Student: What is the target?

Tutor: It is a Pseudomonas transcriptional regulator, possibly just one domain of it. The site spans a helix, neighbouring strands and loops.

Student: Here is the target sequence: MSTPLIVNSRQAFQANVIAGASANWMLHPGIQFRVQEEAQAQGIALRLEPQAVSRSQLYRALELRFERPQDFACCYLFLDPERALVIWQALPPNPDSAVLESLETAALSLAGLECLAPAPSSAIVRPCT

And the starting minibinder: MDLLEALKELAKEFKAELEYNGNGRILTISYRKGKKIAMLQAFLDSKDEVLDAHLSYFDPDGIFKSIRFPGLKEKSDEELADAIDEIKKVLEDL

The two are predicted to dock like this:
């Protein structure tokens, strides 16, 4: 019996993704980023368990995807068999931290979860107030 | 059956928005009727063959639904026609 690798930081998650390894980054109870295969392609999924997502978030996600396709063009949105909301994006070849941060940001924005985003990894100079 | 062309024809039939996303790997068909939105997203392989798709919408009771269409490359023409009919039914009833 195997246990999923769980990481607790953006940096650890991105390091595993860059290395081609699988990882689950738990942002909040019921909300995680994970490496996930869809249609034979590896990607990054933001996954919200049913108890962690509201009807208004689901509606807003569809509405944003419809109204702002250029901002969310790469986002593949569905419910998985456990009825969790999944926002999946295919990984480009040889992703770097900047690409991964961009993918993470798009998924969080589509889900209305911008408040869960960590500070940008490239800067320690901006204190949150 | 050429499923990609069938999906394009479906979009034309309903006057839905059709777009290629993610460097052409994701085909998205979006249909709005008033405030109601239905979205079909299909993942394509490098030959533009449809691999998987999801249809997401709110049903009349306000329940968010996502119908998965897995393994489309391996489906018979009858199965693909059935999938198309199921999608059309959702859009007609939206």
């Amino acid at each position: 019996m195997s246990t999923p690798l769980i990481v607790n930081s953006r940096q650890a998650f991105q390091a595993n993704v860059i290395a081609g390894a699988s990882a689950n980054w738990m942002l909040h109870p019921g909300i995680q980023f994970r490496v996930q295969e869809e249609a034979q392609a590896q990607g990054i999924a933001l996954r919200l368990e049913p108890q962690a997502v509201s009807r208004s978030q689901l509606y807003r996600a569809l509405e944003l995807r419809f109204e702002r396709p250029q901002d969310f063009a790469c986002c593949y949105l569905f419910l998985d068999p456990e009825r969790a909301l999944v926002i999946w994006q295919a990984l480009p070849p040889n992703p770097d931290s900047a690409v991964l941060e961009s993918l993470e940001t798009a998924a969080l924005s589509l889900a209305g979860l911008e408040c869960l985003a960590p500070a940008p990894s490239s800067a320690i100079v901006r204190p949150c107030t | 059956m050429d499923l990609l062309e069938a999906l394009k024809e479906l979009a034309k039939e309903f006057k839905a928005e059709l777009e290629y996303n993610g460097n052409g790997r994701i085909l998205t068909i979006s249909y709005r009727k008033g405030k109601k939105i239905a979205m079909l997203q299909a993942f394509l392989d490098s030959k533009d063959e449809v691999l998987d798709a999801h249809l997401s919408y709110f049903d009349p009771d306000g329940i968010f639904k996502s119908i998965r269409f897995p393994g489309l490359k391996e489906k018979s023409d009858e199965e693909l026609a059935d999938a198309i009919d199921e999608i059309k039914k959702v859009l007609e009833d939206l």

How are substitutions in the binder judged?

Tutor: Each variant is compared with the incumbent, the best design so far. All structures and binding outcomes are predictions from modeled complexes, not measurements.

Student: What about serine 66 to arginine? This strand residue packs against target Phe78 and Leu79 and hydrogen-bonds to the Leu79 backbone.

Tutor: The predicted effect is strongly negative. The complex no longer has a reliable arrangement, perhaps because arginine is too bulky here.

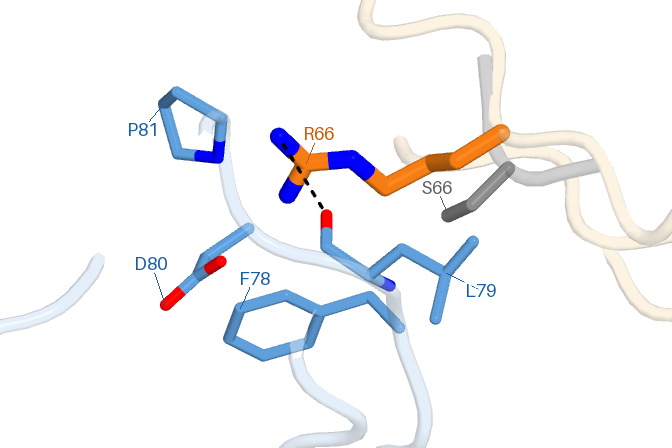
Serine 66 to arginine near target Phe78 and Leu79, with the old side chain gray, the new one orange and target residues blue. The close-ups each come from a single predicted structure, whose polar contacts are dashed; some don't hold up in repeat predictions, and the text doesn't count them.

Student: And glutamate 17 to glutamine, in a loop resting on target Phe66?

Tutor: It comes out ahead in the prediction and becomes the incumbent. Gln17 keeps the packing and adds a hydrogen bond to the Phe66 backbone, probably because an amide can donate one where a carboxylate cannot.

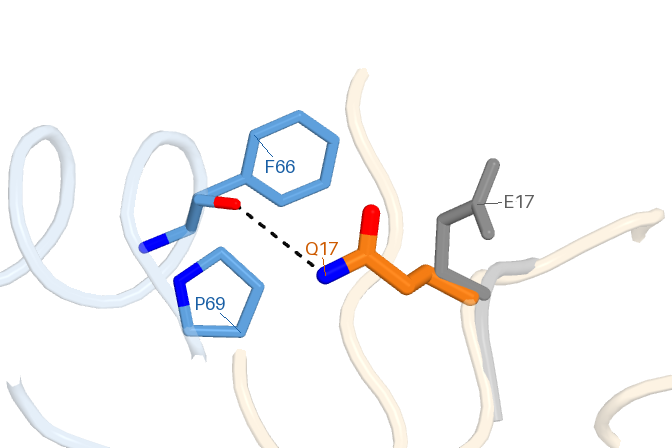
Glutamate 17 to glutamine near target Phe66 and Pro69.

Student: Glutamate 19 to proline? This loop residue forms a salt bridge with target Arg65 and touches Pro69.

Tutor: The predicted effect is positive, so proline is carried forward. The salt bridge goes, but the Pro69 contact stays, and binder Ile26 and Ile37 gain packing on target Cys74 and Tyr59, respectively. Proline may steady the loop.

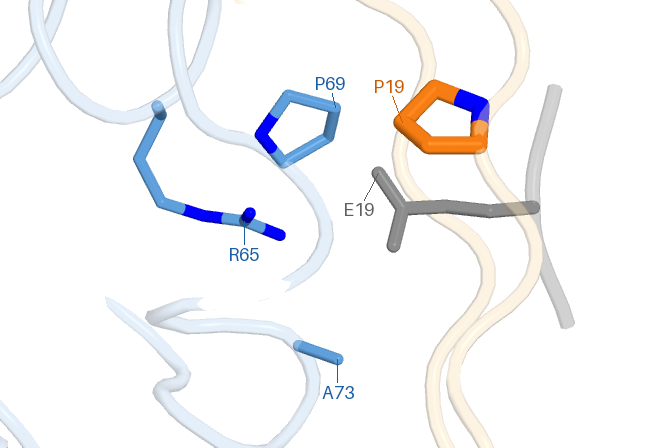
Glutamate 19 to proline near target Arg65, Pro69 and Ala73.

Student: Phenylalanine 58 to glutamate? From its strand, the ring contacts target Arg55, Leu58, Tyr59 and Leu62.

Tutor: That is far inferior by the score. Glu58 makes no lasting contact, and a charge probably suits this largely nonpolar helix face poorly.

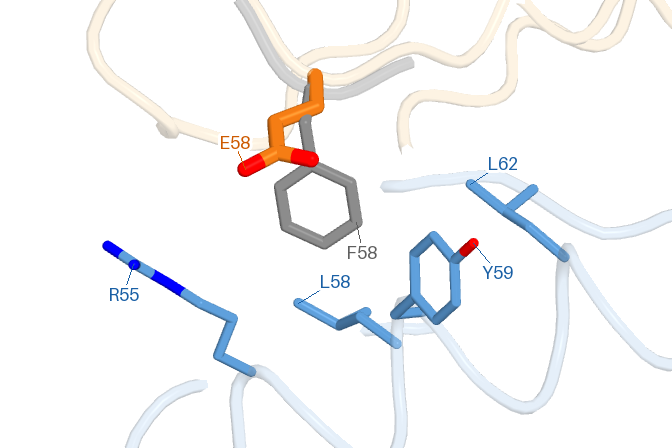
Phenylalanine 58 to glutamate near target Arg55, Leu58, Tyr59 and Leu62.

Student: Isoleucine 37 to asparagine, on a strand lying against target Tyr59, Leu62 and Glu63?

Tutor: It comes out far behind in the prediction. Asn37 retains only Leu62, suggesting that a polar amide cannot replace the hydrophobic packing.

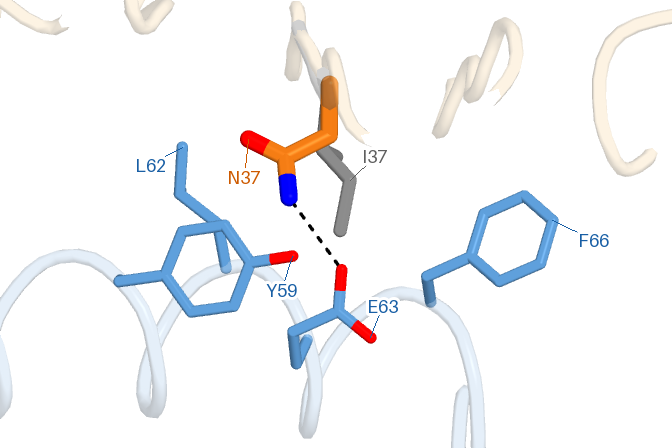
Isoleucine 37 to asparagine near target Tyr59, Leu62 and Glu63.

Student: Suppose we pair glutamine 17 to asparagine with glutamine 41 to asparagine. Gln17 bonds to target Phe66. Strand residue Gln41 hydrogen-bonds to the target backbone at Cys75 and Leu77, and both bonds to and packs on Tyr76.

Tutor: The predicted effect is strongly negative. Asn17 only grazes Phe66, and Asn41 keeps just the Tyr76 packing. Both may be too short, though their effects cannot be separated.

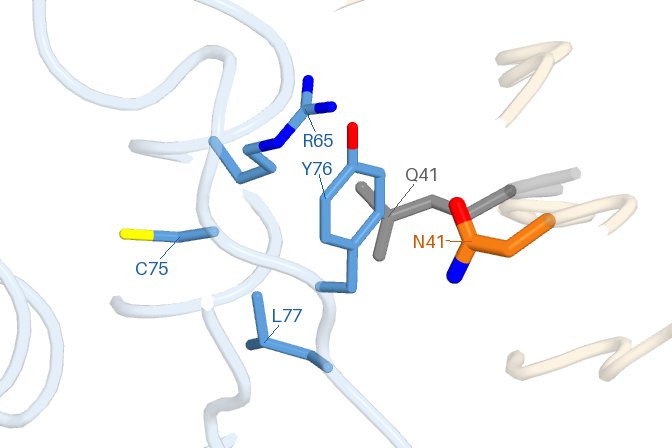
Glutamine 41 to asparagine near target Cys75, Tyr76 and Leu77.

Student: What of lysine 35 to phenylalanine with glutamine 41 to glutamate? Lys35, in a loop, bonds through its backbone to target Tyr59.

Tutor: The pair is inferior by the score. Phe35 keeps that bond. Glu41 gains a salt bridge with target Arg65 and still bonds to Leu77, but loses its bonds to Cys75 and Tyr76. That trade may be costly, though phenylalanine could also be responsible.

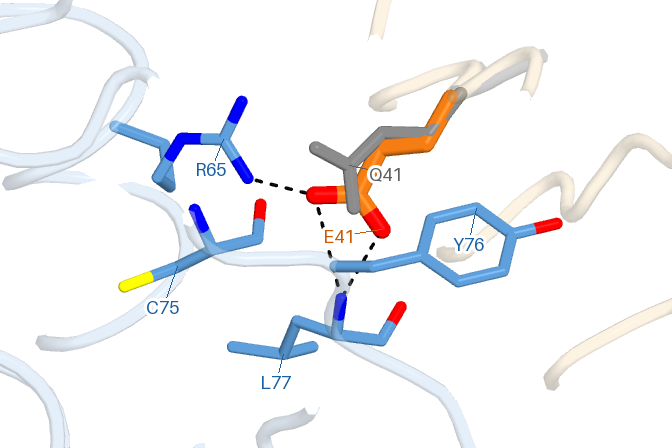
Glutamine 41 to glutamate near target Arg65, Cys75, Tyr76 and Leu77.

Student: And glutamine 41 to lysine alone, at that same stretch of target backbone?

Tutor: It falls far behind in the prediction. Lys41 loses the hydrogen bonds and puts a positive charge beside target Arg65. Both probably hurt.

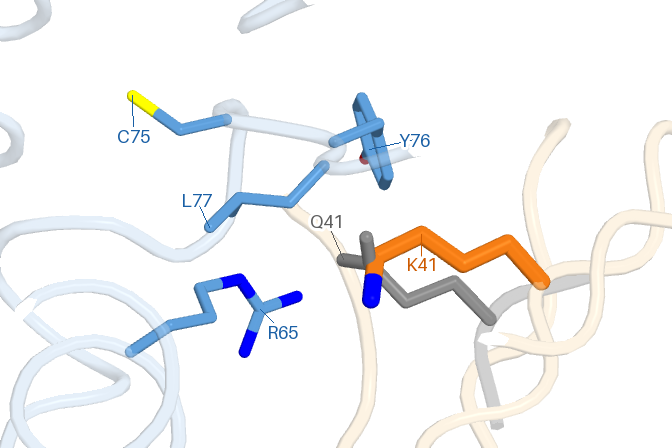
Glutamine 41 to lysine near target Arg65, Cys75, Tyr76 and Leu77.

Student: Asparagine 23 to lysine with isoleucine 26 to glutamate? Loop residue Asn23 brushes target Cys74, while strand residue Ile26 packs against Cys74 and Tyr76.

Tutor: The predicted effect is roughly neutral, so the incumbent stays. Lys23 makes no stable contact. Glu26 keeps Tyr76 and pairs with target Arg65, perhaps offsetting the lost Cys74 packing.

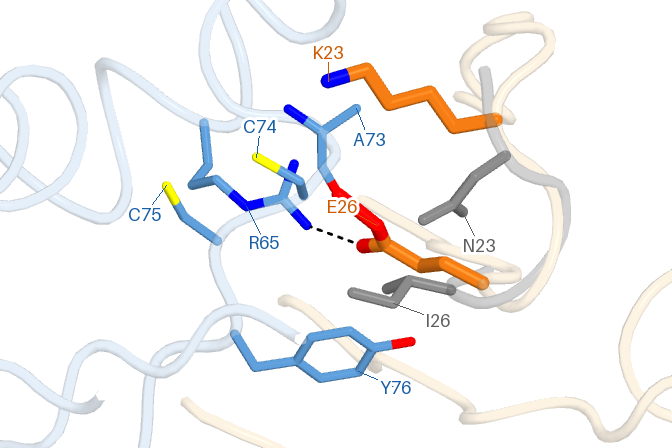
Asparagine 23 to lysine and isoleucine 26 to glutamate near target Arg65, Cys74 and Tyr76.

Student: Serine 56 to leucine? This strand residue hardly reaches target Leu62, Leu77 and Phe78.

Tutor: That is superior by the score and becomes the incumbent. Leu56 packs against Leu77 and Phe78, probably filling space that serine leaves empty.

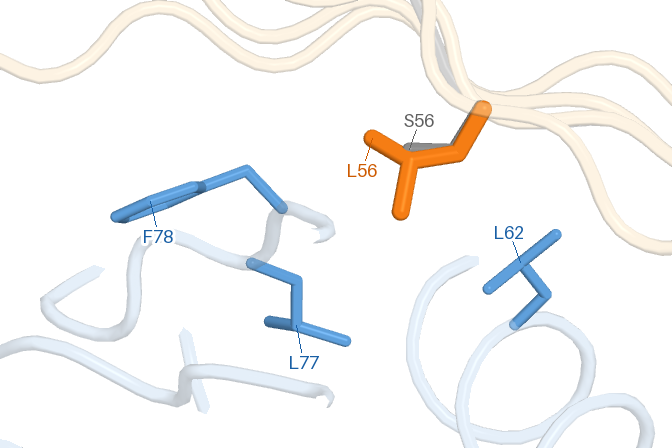
Serine 56 to leucine near target Leu62, Leu77 and Phe78.

Student: Lysine 35 to arginine, where the backbone bonds to target Tyr59?

Tutor: It comes out level in the prediction and is not kept. The bond persists, as expected for one that does not use the side chain.

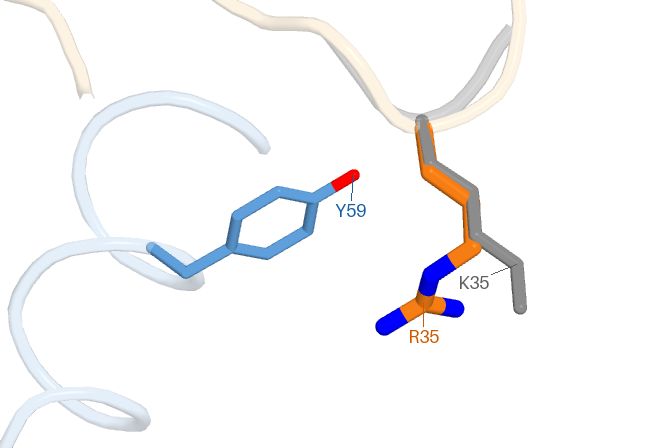
Lysine 35 to arginine near target Tyr59.

Student: Isoleucine 37 to valine, against target Tyr59, Leu62 and Glu63?

Tutor: The two are about equal by the score, and isoleucine stays. Val37 loses Glu63 but holds Tyr59 and Leu62, so a smaller hydrophobic group seems sufficient.

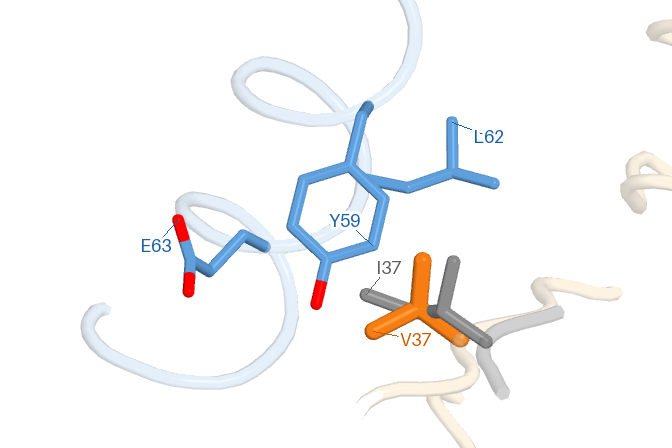
Isoleucine 37 to valine near target Tyr59, Leu62 and Glu63.

Student: Aspartate 52 to isoleucine, a strand position that just skims target Tyr76?

Tutor: The prediction hardly changes, so aspartate remains. Ile52 only brushes target Ala39 and Tyr76, probably too lightly to matter.

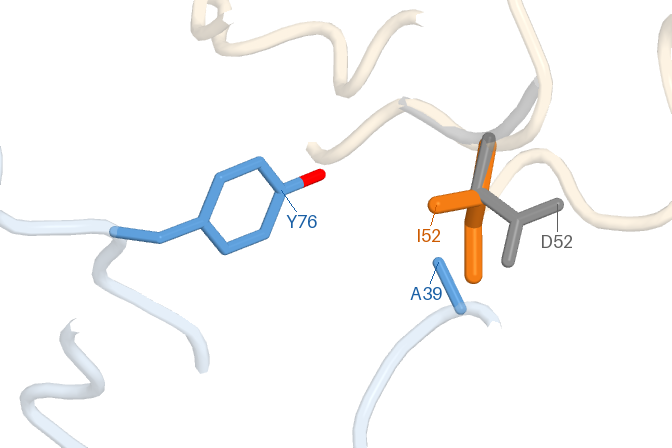
Aspartate 52 to isoleucine near target Ala39 and Tyr76.

Student: Proline 19 to glutamate with isoleucine 63 to asparagine? Pro19 rests on target Pro69, and strand residue Ile63 has no regular target contact.

Tutor: The predicted effect is negative. Glu19 scarcely meets Pro69, and Asn63 gains no contact. This fits the earlier preference for proline, but Asn63 may contribute.

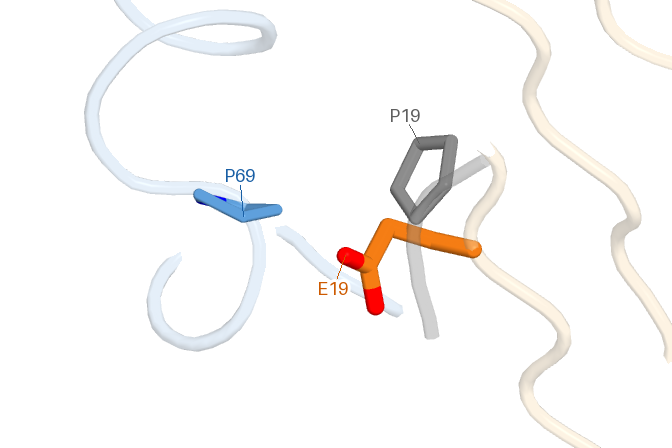
Proline 19 to glutamate near target Pro69.

Student: Phenylalanine 43 to isoleucine with leucine 56 to asparagine? Strand residue Phe43 contacts target Glu38, Ala39, Tyr76 and Trp88, and Leu56 contacts Leu77 and Phe78.

Tutor: The pair comes out ahead in the prediction, and both enter the incumbent. Ile43 keeps all those contacts except Glu38, while Asn56 trades packing for a hydrogen bond to the Leu77 backbone. Position 56 may accept either way of engaging that strand, but neither substitution can be credited alone.

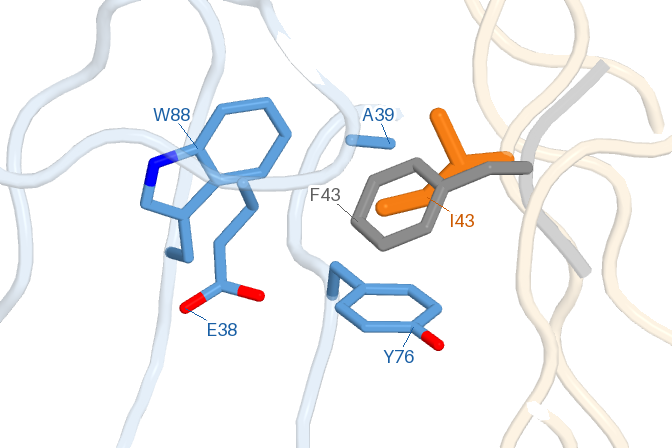
Phenylalanine 43 to isoleucine near target Glu38, Ala39, Tyr76 and Trp88.

Student: Histidine 54 to arginine with phenylalanine 58 to leucine? Strand residue His54 hydrogen-bonds to target Tyr76 and packs on it and Phe78. Phe58 covers four residues of the target helix.

Tutor: This variant is inferior by the score. Arg54 keeps the packing and gains a salt bridge with target Glu38, but loses the Tyr76 bonds. Leu58 touches only Tyr59. Either loss could explain it.

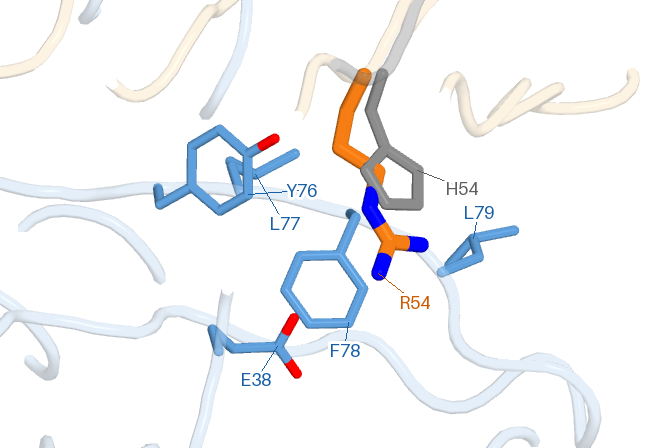
Histidine 54 to arginine near target Glu38, Tyr76 and Phe78.

Student: Serine 66 to asparagine? The serine now packs on target Leu79 and bonds to its backbone.

Tutor: The predicted effect is negative. Asn66 packs against Phe78 and Leu79 but loses the bond, and binder His54 loses its bonds to target Tyr76. As with arginine, a larger side chain seems to fit poorly.

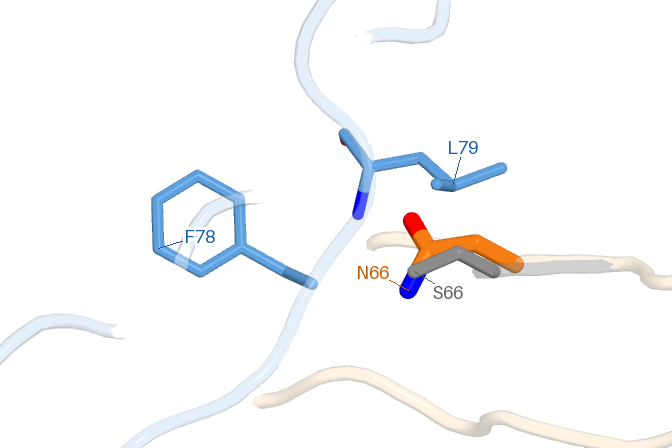
Serine 66 to asparagine near target Phe78 and Leu79.

Student: Phenylalanine 58 to methionine, facing target Arg55, Leu58, Tyr59 and Leu62?

Tutor: It comes out about even in the prediction, and phenylalanine stays. Met58 keeps only Arg55, so the contacts do not explain the tie. Being nonpolar may help it where glutamate fares badly.

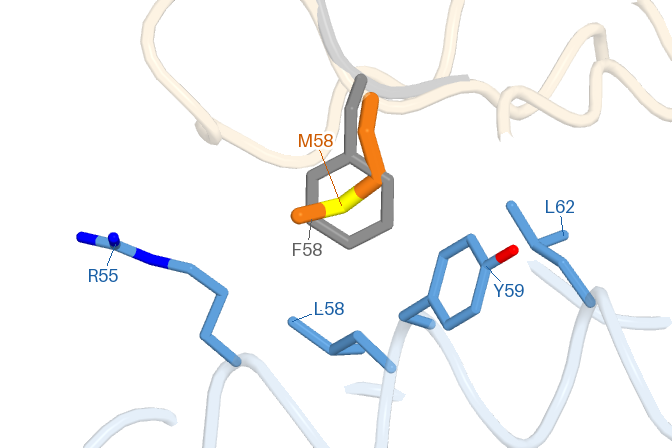
Phenylalanine 58 to methionine near target Arg55, Leu58, Tyr59 and Leu62.

Student: Leucine 51 to lysine, a strand residue resting on target Ala39?

Tutor: The predicted effect is about neutral, so it is not adopted. Lys51 keeps the packing and adds a hydrogen bond to the Ala39 backbone, with no apparent benefit.

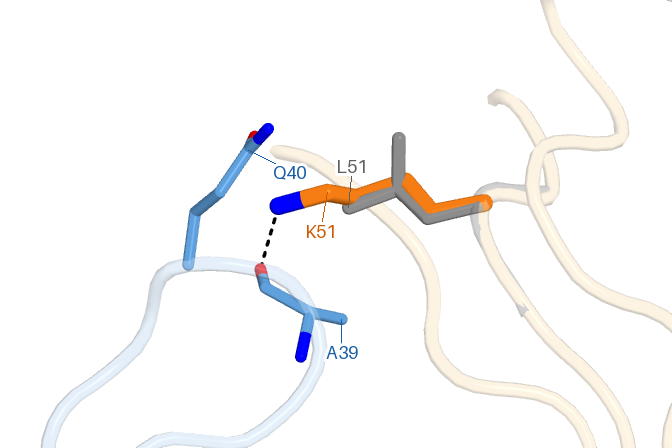
Leucine 51 to lysine near target Ala39 and Gln40.

Student: Which design is best overall?

Tutor: The one carrying glutamate 17 to glutamine, glutamate 19 to proline, phenylalanine 43 to isoleucine and serine 56 to asparagine. It is far superior to the start by the score, and its interface is predicted with confidence.

Its sequence is: MDLLEALKELAKEFKAQLPYNGNGRILTISYRKGKKIAMLQAILDSKDEVLDAHLNYFDPDGIFKSIRFPGLKEKSDEELADAIDEIKKVLEDL

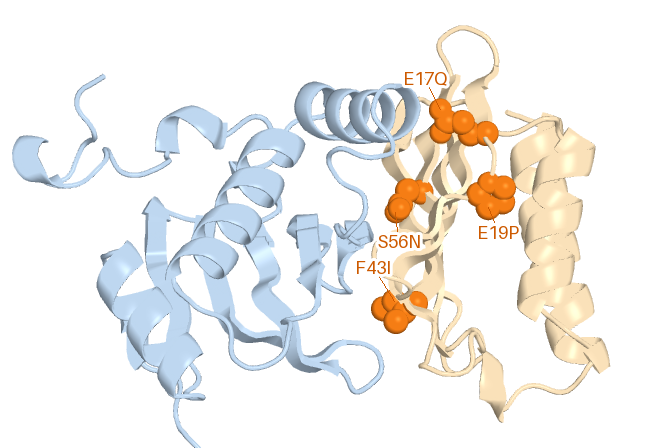
The final complex, with the target pale blue, the binder pale orange and side chains that differ from the start as orange spheres.

Student: So what does this target want from a binder?

Tutor: The predictions favor nonpolar side chains against the helix around target Tyr59 and Leu62: isoleucine or valine at binder position 37, and phenylalanine or methionine at 58. Along target Cys75 to Leu79, they favor neutral hydrogen-bonding groups of the right length, especially binder Gln41 and the small Ser66. Binder position 56 does well with leucine, or with asparagine when paired with Ile43. Near target Phe66 and Pro69, binder Gln17 and Pro19 are preferred.

They argue against asparagine at binder position 37, glutamate at 58, lysine at 41 and larger residues at 66. None of the variants whose new side chain forms a salt bridge comes out ahead, so avoid giving up packing or backbone hydrogen bonds just to make one.